Mutating an antibody Fv against a flavin reductase-like protein

The binder covers a mixed surface on a flavin reductase-like domain-containing protein from Acidobacteriota. The patch takes in a helix near the N-terminus, loops rich in charged side chains, and strands that present aromatic and small residues. All structures and binding outcomes here come from computation, and none has been measured.

Target sequence: MPTSSLSSSEFRKALGHFTTGVTVVTVEREPGKIHGMTANSFTSVSLDPMLILVCVDHRAIMYPLLQKKKQFGVSVLKHNQQAISEYFAKKEHNAEAEQRLGIHFRQTANGARVVEGTLLQMGCKVIASHVAGDHTIFVGEVEAAEMEEGEPLLYFRGEYRKIAHHS

Starting Fv: VH: EVQLVESGGGLVQPKGSLKLSCATSGFDLEYDYMHWVRQAPGKDLEWVARINSEHYNYATYYAASVKDRITISRDDSQSMLYLEMNSLRSEDTAMYYCVREVEIFRIPVFEFWGQGTTLTVSS VL: EIQMTQTTSSLSASLGDRVTISCRASQDIYNELNWYQQQPDGAVKLLIYYAHRLNSGVPSRFSGSGSGTDYSLTITNLEQEDIATYFCQQSDSDPATFGGGTKLEIK

Here is the predicted structure of the unmutated complex.
């Protein structure tokens, strides 16, 4: 394989020029015990059937959970929920921190767990997965969705951003 | 409550051998990359070795200064990381740190460090 | 491998002061620059990652800045507990490399 002169750091910085929203992917690993992971590698795939994807690093705790559980939630964060993003960006979580941050989960109509009070909550089932280098692409069929009023939390060049409100 | 506790340091003779241990708790070791980093008295921190997770077949990487004398290994079932050192030299005298690499929103970071264990090679 | 340089090896300052510690990389590291605090007993703690992001549990009087090859750590309202040695580290390329450290003392 040809060796690229592009470093991983340079590639991450380059990819940051594509502005995204921010999501939290959630799985109920045991009854009442929900694991969440901040992700911006989310996109829509299909309207019929209704499909989305998330790309999950093989080093993430979420990876074996999605392989086993086949059901997950996706919660799109609002502009004032940066602290929730930072919390789920780390591997270790605890109930005291979740309570302090006001993180509460609810169940979708299809039984998936999602973060309450977010801009968009989707309950999904895994229908396919594709290994792609150091990540796996999980294709999810959307079985439930709820939308809320508000504005998104954005991610641009490694920084959290908000929609501007002036001409 | 992630904890990393090194042990097995002490005084050894030149050309001797020593095996350092790191007991881990508060996380599932099997998913993580682990490192050893050392600091000789009055010197800079120096990365020594990395061992990847099971998914990556426990691939190992070594600093040029220690290659062929050092072996990093792990036992995920016992939550242990090891550094076996052979043919010890006076320049191996240092504080040795066990380090967990985490990703924080896709950025790899040495977030968790043990307290260190001291290896002294007698002169 | 990438060389990291902290030209100031020690600093003396008074409680309440603002201090700035500099770090230079031998090439662009694309903000993959971390700052660590090493206590006198040898314990190491992450302060700043990705040049400017504050690690959880770290006081907001710590901040990071810079880009390209030139980076800085700033401490405001210097407190007694800030007596330590401060290291920068790049994670752009293997192997990870560290600056020589800046020892901060309170006069």
């Amino acid at each position: 394989m040809p060796t690229s002169s592009l470093s991983s750091s340079e590639f991450r910085k380059a990819l940051g020029h594509f502005t995204t929203g921010v999501t939290v992917v959630t799985v109920e690993r045991e009854p009442g015990k929900i694991h969440g992971m901040t992700a911006n590698s989310f996109t829509s795939v299909s309207l019929d059937p209704m499909l989305i994807l998330v790309c999950v690093d093989h080093r993430a705790i979420m990876y074996p959970l999605l392989q086993k559980k086949k059901q997950f939630g996706v919660s799109v964060l609002k502009h004032n929920q940066q602290a929730i993003s930072e919390y789920f960006a780390k591997k270790e979580h605890n109930a005291e921190a979740e309570q302090r941050l006001g993180i509460h989960f609810r169940q979708t109509a299809n039984g998936a767990r999602v973060v309450e009070g977010t801009l968009l909550q989707m309950g999904c089932k895994v229908i396919a997965s594709h290994v792609a280098g150091d990540h796996t692409i999980f294709v999810g069929e959307v079985e439930a969705a709820e939308m809320e009023e508000g504005e998104p939390l954005l991610y641009f060049r490694g920084e959290y951003r908000k929609i501007a409100h002036h001409s | 409550e992630v904890q990393l506790v090194e042990s097995g340091g002490g005084l050894v003779q030149p050309k001797g051998s020593l095996k350092l241990s790191c007991a881990t708790s508060g996380f599932d070791l099997e998913y993580d990359y682990m490192h050893w980093v050392r600091q000789a008295p009055g010197k800079d921190l120096e990365w020594v070795a990395r061992i990847n997770s099971e998914h990556y077949n426990y691939a190992t990487y070594y600093a040029a200064s220690v290659k062929d004398r050092i072996t990093i290994s792990r036992d995920d079932s016992q939550s242990m990381l090891y550094l076996e050192m052979n043919s010890l030299r006076s320049e191996d005298t240092a504080m040795y740190y066990c380090v967990r690499e985490v990703e924080i929103f896709r950025i790899p970071v040495f977030e968790f460090w043990g307290q260190g264990t001291t290896l002294t090679v007698s002169s | 491998e990438i060389q990291m340089t902290q030209t100031t090896s020690s600093l003396s300052a008074s409680l309440g002061d603002r201090v700035t510690i500099s770090c230079r990389a031998s090439q662009d590291i694309y903000n993959e620059l971390n700052w660590y605090q090493q206590q006198p007993d040898g314990a190491v703690k992450l302060l700043i990652y990705y040049a400017h992001r504050l690690n959880s549990g770290v006081p907001s009087r710590f901040s990071g800045s810079g880009s390209g090859t030139d980076y800085s750590l700033t401490i405001t309202n210097l407190e007694q507990e800030d007596i330590a040695t401060y290291f920068c580290q790049q994670s752009d390329s293997d192997p990870a490399t560290f600056g020589g450290g800046t020892k901060l003392e309170i006069k």

Binder residues carry the prefix H: for the heavy chain or L: for the light chain, and target residues have no prefix. Numbering is sequential along each chain and follows no antibody scheme.

In the starting model, the heavy chain meets the target loops at H58 and R59 and at K90 to E92, while H:F105 rests among T38, A39, N40, Y155 and Y160. The light chain covers the helix from S9 to K13 and also reaches K90, Y155, G158 and E159. Each round is compared with the parent, meaning the best design so far.

Round 1. The mutation is H:E103K, in CDR-H3, and the predicted verdict is stabilizing for binding. The glutamate forms a salt bridge with R59 but lies near the like-charged D57. Lysine reverses the arrangement, bridging to D57 and lying near the like-charged R59, against which it still packs. The trade may pay because H:E101 already offers R59 an acidic partner. This variant becomes the parent.

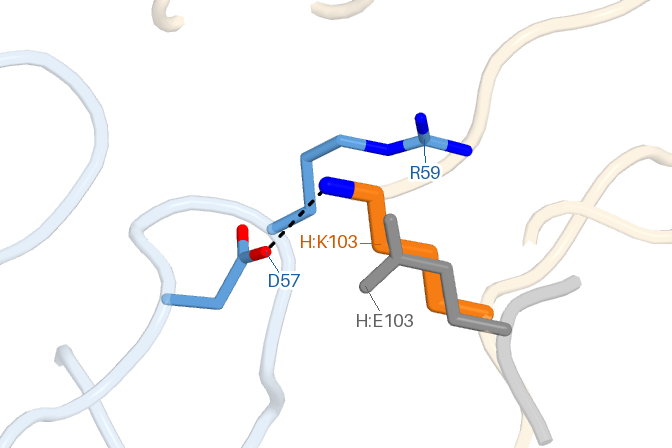
H:E103K beside D57 and R59, with the old side chain in gray, the new one in orange and target residues in blue. Throughout, dashed lines are the polar contacts of just the one model drawn; the discussion ignores those that don't recur across predictions.

Round 2. With H:Y33Q in place, predicted binding falls sharply. This CDR-H1 tyrosine packs against R59, and an aromatic face generally suits the flat, charged end of arginine. Glutamine has no such face, but the variant cannot be placed on the target with confidence, so its contacts are unknown. The parent stays.

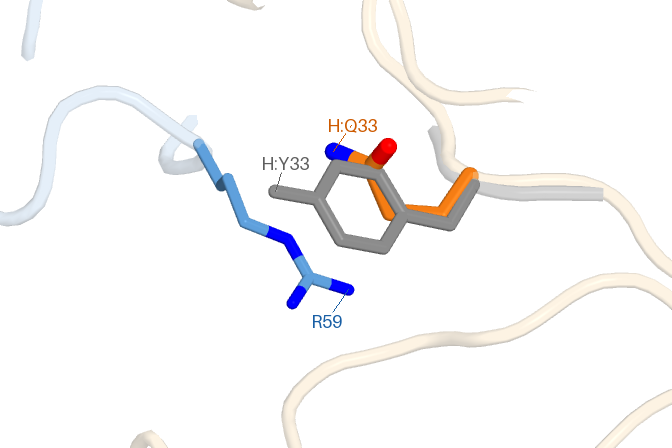
H:Y33Q and R59, with the variant laid onto the parent's pose.

Round 3. For H:Y33H, computed binding to the target is much lower. Histidine still packs on R59, and H:Y56 gains a contact with D134, so the contacts alone do not explain the drop. Perhaps the smaller, more polar ring is a poor substitute for tyrosine's broad face. The tyrosine is kept.

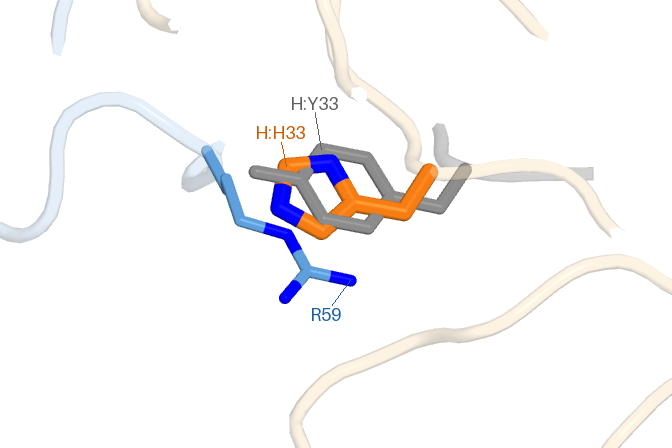
H:Y33H next to R59.

Round 4. For this binder, H:P108H is predicted to hinder binding. The CDR-H3 proline only grazes R12, whereas histidine hydrogen-bonds to R59. H:Y56 gains packing on H58 and H:F105 a backbone hydrogen bond with A89, but H:K103 stops packing on R59. Proline may matter chiefly for holding the loop in shape, a role that new hydrogen bonds would not replace. The mutation is dropped.

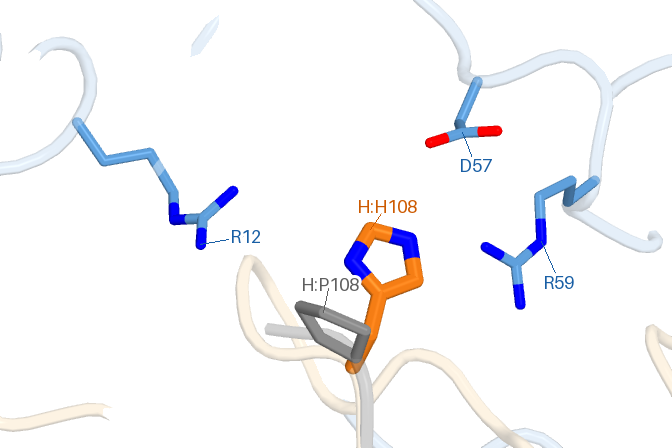
H:P108H with R12, D57 and R59.

Round 5. As long as H:H55N + H:R100Q is included, the binder is expected to underperform the parent by a wide margin. In CDR-H2, H:H55 both packs on and hydrogen-bonds to H58, while asparagine makes only a hydrogen bond to its backbone. In CDR-H3, H:R100 forms a salt bridge with E92 despite the nearby positive K91, while glutamine finds no lasting partner. Either loss could be costly, and the pair does not separate them. Neither mutation is kept.

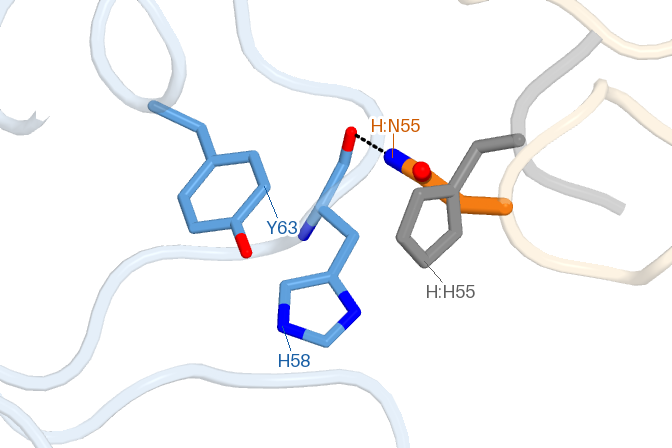
H:H55N with H58 and Y63.

Round 6. The change is H:Y33D, and the computed verdict is strongly destabilizing for binding. Aspartate replaces the packing on R59 with a salt bridge. However, H:E101 loses its own bridge to R59, and H:K103 loses both its bridge to D57 and its packing on R59. Contacts gained at D134, E159 and K13 do not make up the difference. As with glutamine and histidine, the likely lesson is that this site needs the tyrosine ring. The parent stands.

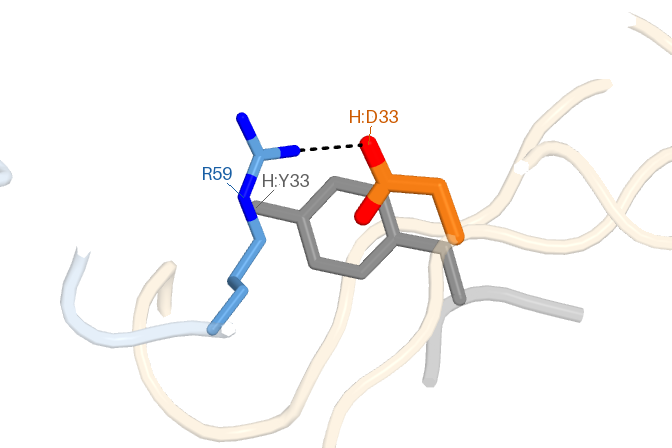
H:Y33D beside R59.

Round 7. With H:Y33R + L:Y30F in place, modelled binding falls steeply. Arginine puts a positive charge beside R59 where the ring had packed. In CDR-L1, L:Y30 lies across S9, E10 and K13, but phenylalanine retains only K13, and L:E32 and L:D92 also stop packing on S9. New contacts appear at R12, G158 and E159. The earlier replacements of H:Y33 make it a plausible culprit, although neither mutation is isolated here. Both are discarded.

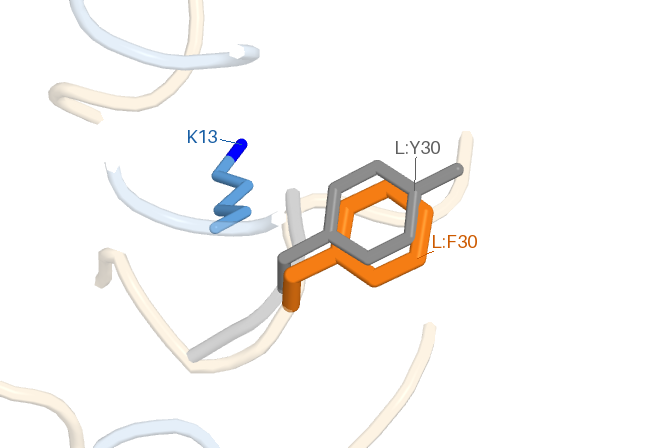
L:Y30F and K13, with the parent laid onto the variant's pose.

Round 8. For H:E101Y, predicted binding is far lower. The CDR-H3 glutamate forms a salt bridge with R59, which a bulky, neutral tyrosine cannot make. No reliable pose emerges for the variant, so blaming the missing charge is an inference. The glutamate remains.

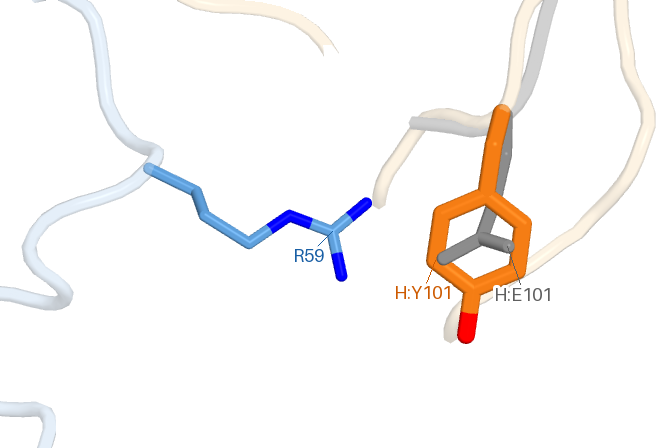
H:E101Y near R59, with the variant superimposed on the parent's pose.

Round 9. For this binder, L:S56T is computed to be about binding-neutral. The CDR-L2 serine hydrogen-bonds to K90, while threonine only brushes it. That bond seems dispensable, perhaps because L:N55 and H:E111 also engage K90. The parent is unchanged.

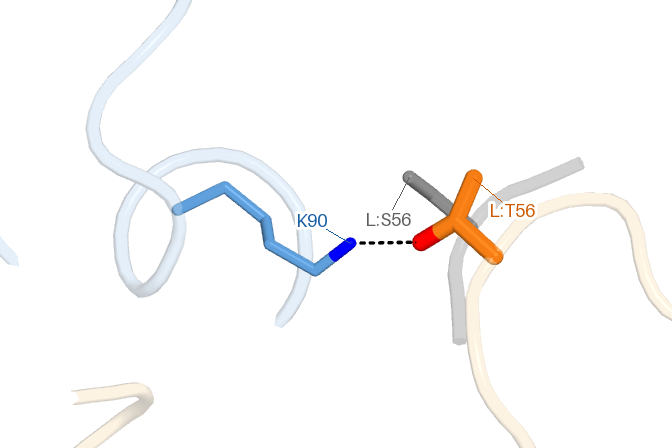
L:S56T next to K90.

Round 10. As long as H:F105L + L:Y30S is included, the binder is predicted to underperform the parent. At the CDR-H3 position, leucine keeps T38, Y155 and Y160 and adds A89, but gives up A39 and N40. Serine at L:30 keeps only K13, and neighboring light-chain residues again lose their packing on S9. Bonds gained to D134 and E159 do not compensate. Both mutations shrink an aromatic side chain and probably loosen the fit, though their shares are unknown. Neither is carried forward.

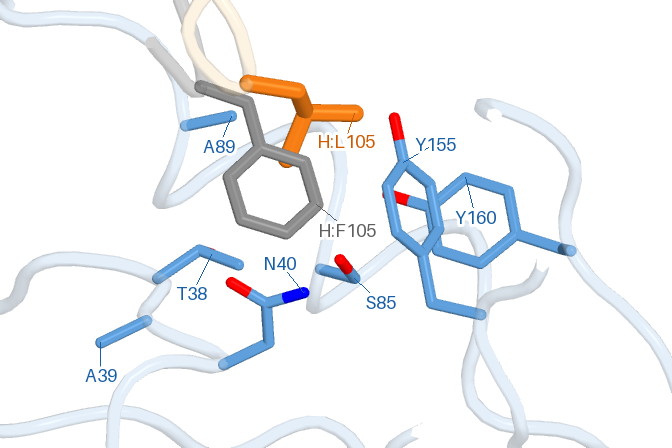
H:F105L among T38, A39, N40, S85, A89, Y155 and Y160.

Round 11. The mutation is L:D92S, in CDR-L3, and the modelled verdict is stabilizing for binding. Aspartate packs on S9 and hydrogen-bonds to it through both side chain and backbone. Serine keeps just a hydrogen bond, and the bond from L:S56 to K90 disappears, so the contacts do not account for the gain. One possibility is that a neutral hydroxyl is easier than a carboxylate to bury against this helix. This variant is the new parent.

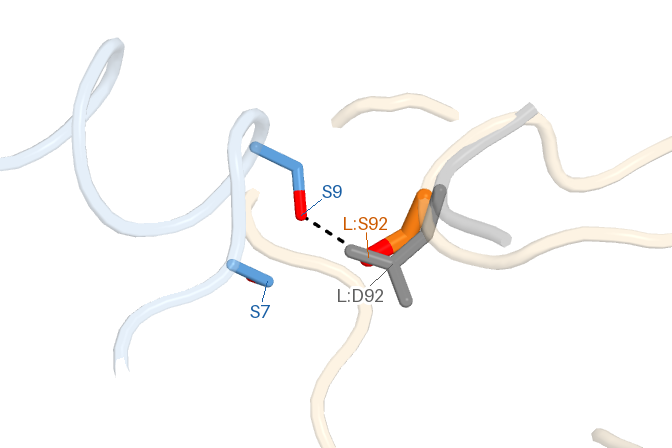
L:D92S with S7 and S9.

Round 12. With H:Y31F + H:R106E in place, predicted binding rises. In CDR-H1, the tyrosine packs on P64, and phenylalanine extends that contact to I61, a nonpolar neighbor suited to a ring without a hydroxyl. In CDR-H3, the arginine only skims R12, N40, S41 and H135, whereas glutamate hydrogen-bonds to H135, despite lying near the acidic D57. H:E111 and L:S56 also regain contacts with K90. Either mutation or both could be responsible, and both pass into the parent.

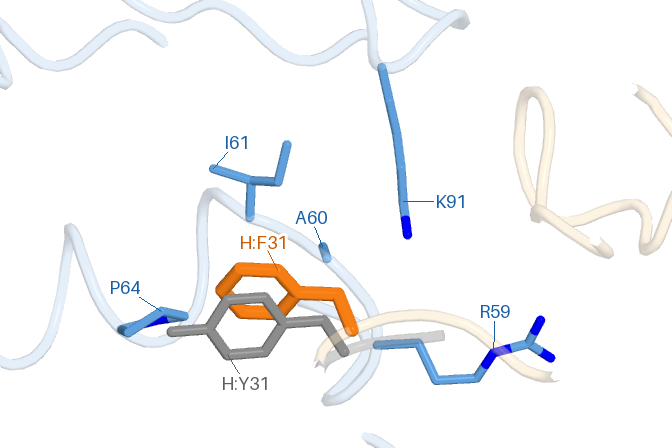
H:Y31F with R59, A60, I61, P64 and K91.

Round 13. For L:S92T, computed binding to the target is essentially steady. In the current parent, serine hydrogen-bonds to S9 through both side chain and backbone. Threonine loses the backbone bond, while L:E32 gains a hydrogen bond to S9. Either small, neutral hydroxyl side chain appears to serve, and serine stays.

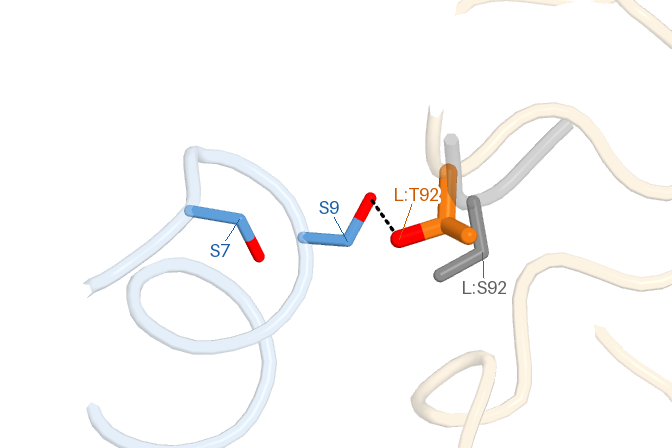
L:S92T beside S7 and S9.

Round 14. For this binder, L:E32R is predicted to be roughly binding-neutral. The CDR-L1 glutamate packs on S9 and forms a salt bridge with R12. Arginine keeps the packing but sets like charges together, and packing is lost between H:P108 and R12 and between H:E111 and K90. These changes do not explain the level result, which suggests that the bridge contributes little overall. The parent is retained.

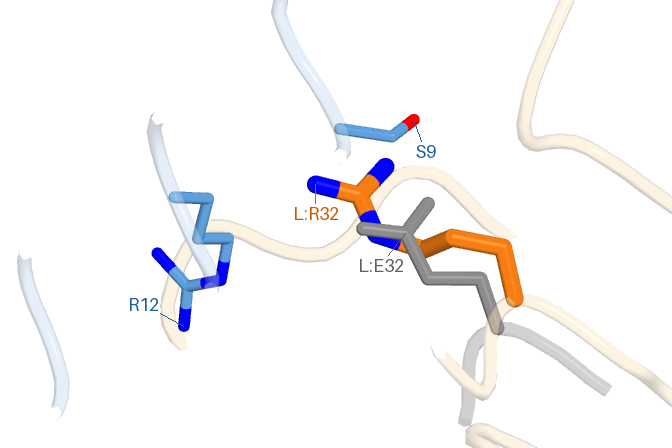
L:E32R with S9 and R12.

The best design is the one from round 12, carrying H:Y31F + H:E103K + H:R106E + L:D92S. Its predicted binding is far better than that of the starting Fv, and its interface is modelled with confidence.

Final Fv: VH: EVQLVESGGGLVQPKGSLKLSCATSGFDLEFDYMHWVRQAPGKDLEWVARINSEHYNYATYYAASVKDRITISRDDSQSMLYLEMNSLRSEDTAMYYCVREVKIFEIPVFEFWGQGTTLTVSS VL: EIQMTQTTSSLSASLGDRVTISCRASQDIYNELNWYQQQPDGAVKLLIYYAHRLNSGVPSRFSGSGSGTDYSLTITNLEQEDIATYFCQQSSSDPATFGGGTKLEIK

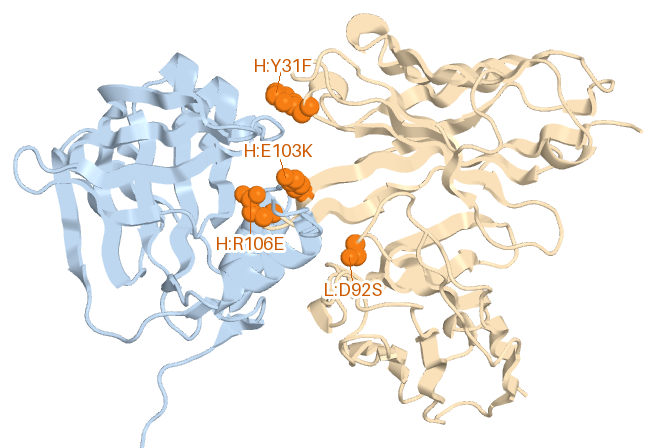
The whole final complex, with the target in pale blue, the binder in pale orange and the side chains that differ from the start as orange spheres.

The predictions favor a binder built around R59 and D57, with tyrosine at H:33 packing on R59, glutamate at H:101 pairing with it, and lysine at H:103 bridging to D57. They also favor proline at H:108 and a small, neutral hydroxyl at L:92 facing S9.

Other preferences rest only on paired mutations and are less certain. These are phenylalanine at H:31 against I61 and P64 together with glutamate at H:106 by H135, histidine at H:55 against H58, arginine at H:100 by E92, phenylalanine at H:105 against Y155 and Y160, and tyrosine at L:30 along the N-terminal helix. L:32 and L:56 tolerate the changes tried. What the predictions most clearly discourage is replacing H:Y33, even with an acid that can pair with R59, or giving up the charge at H:101 for a bulky ring.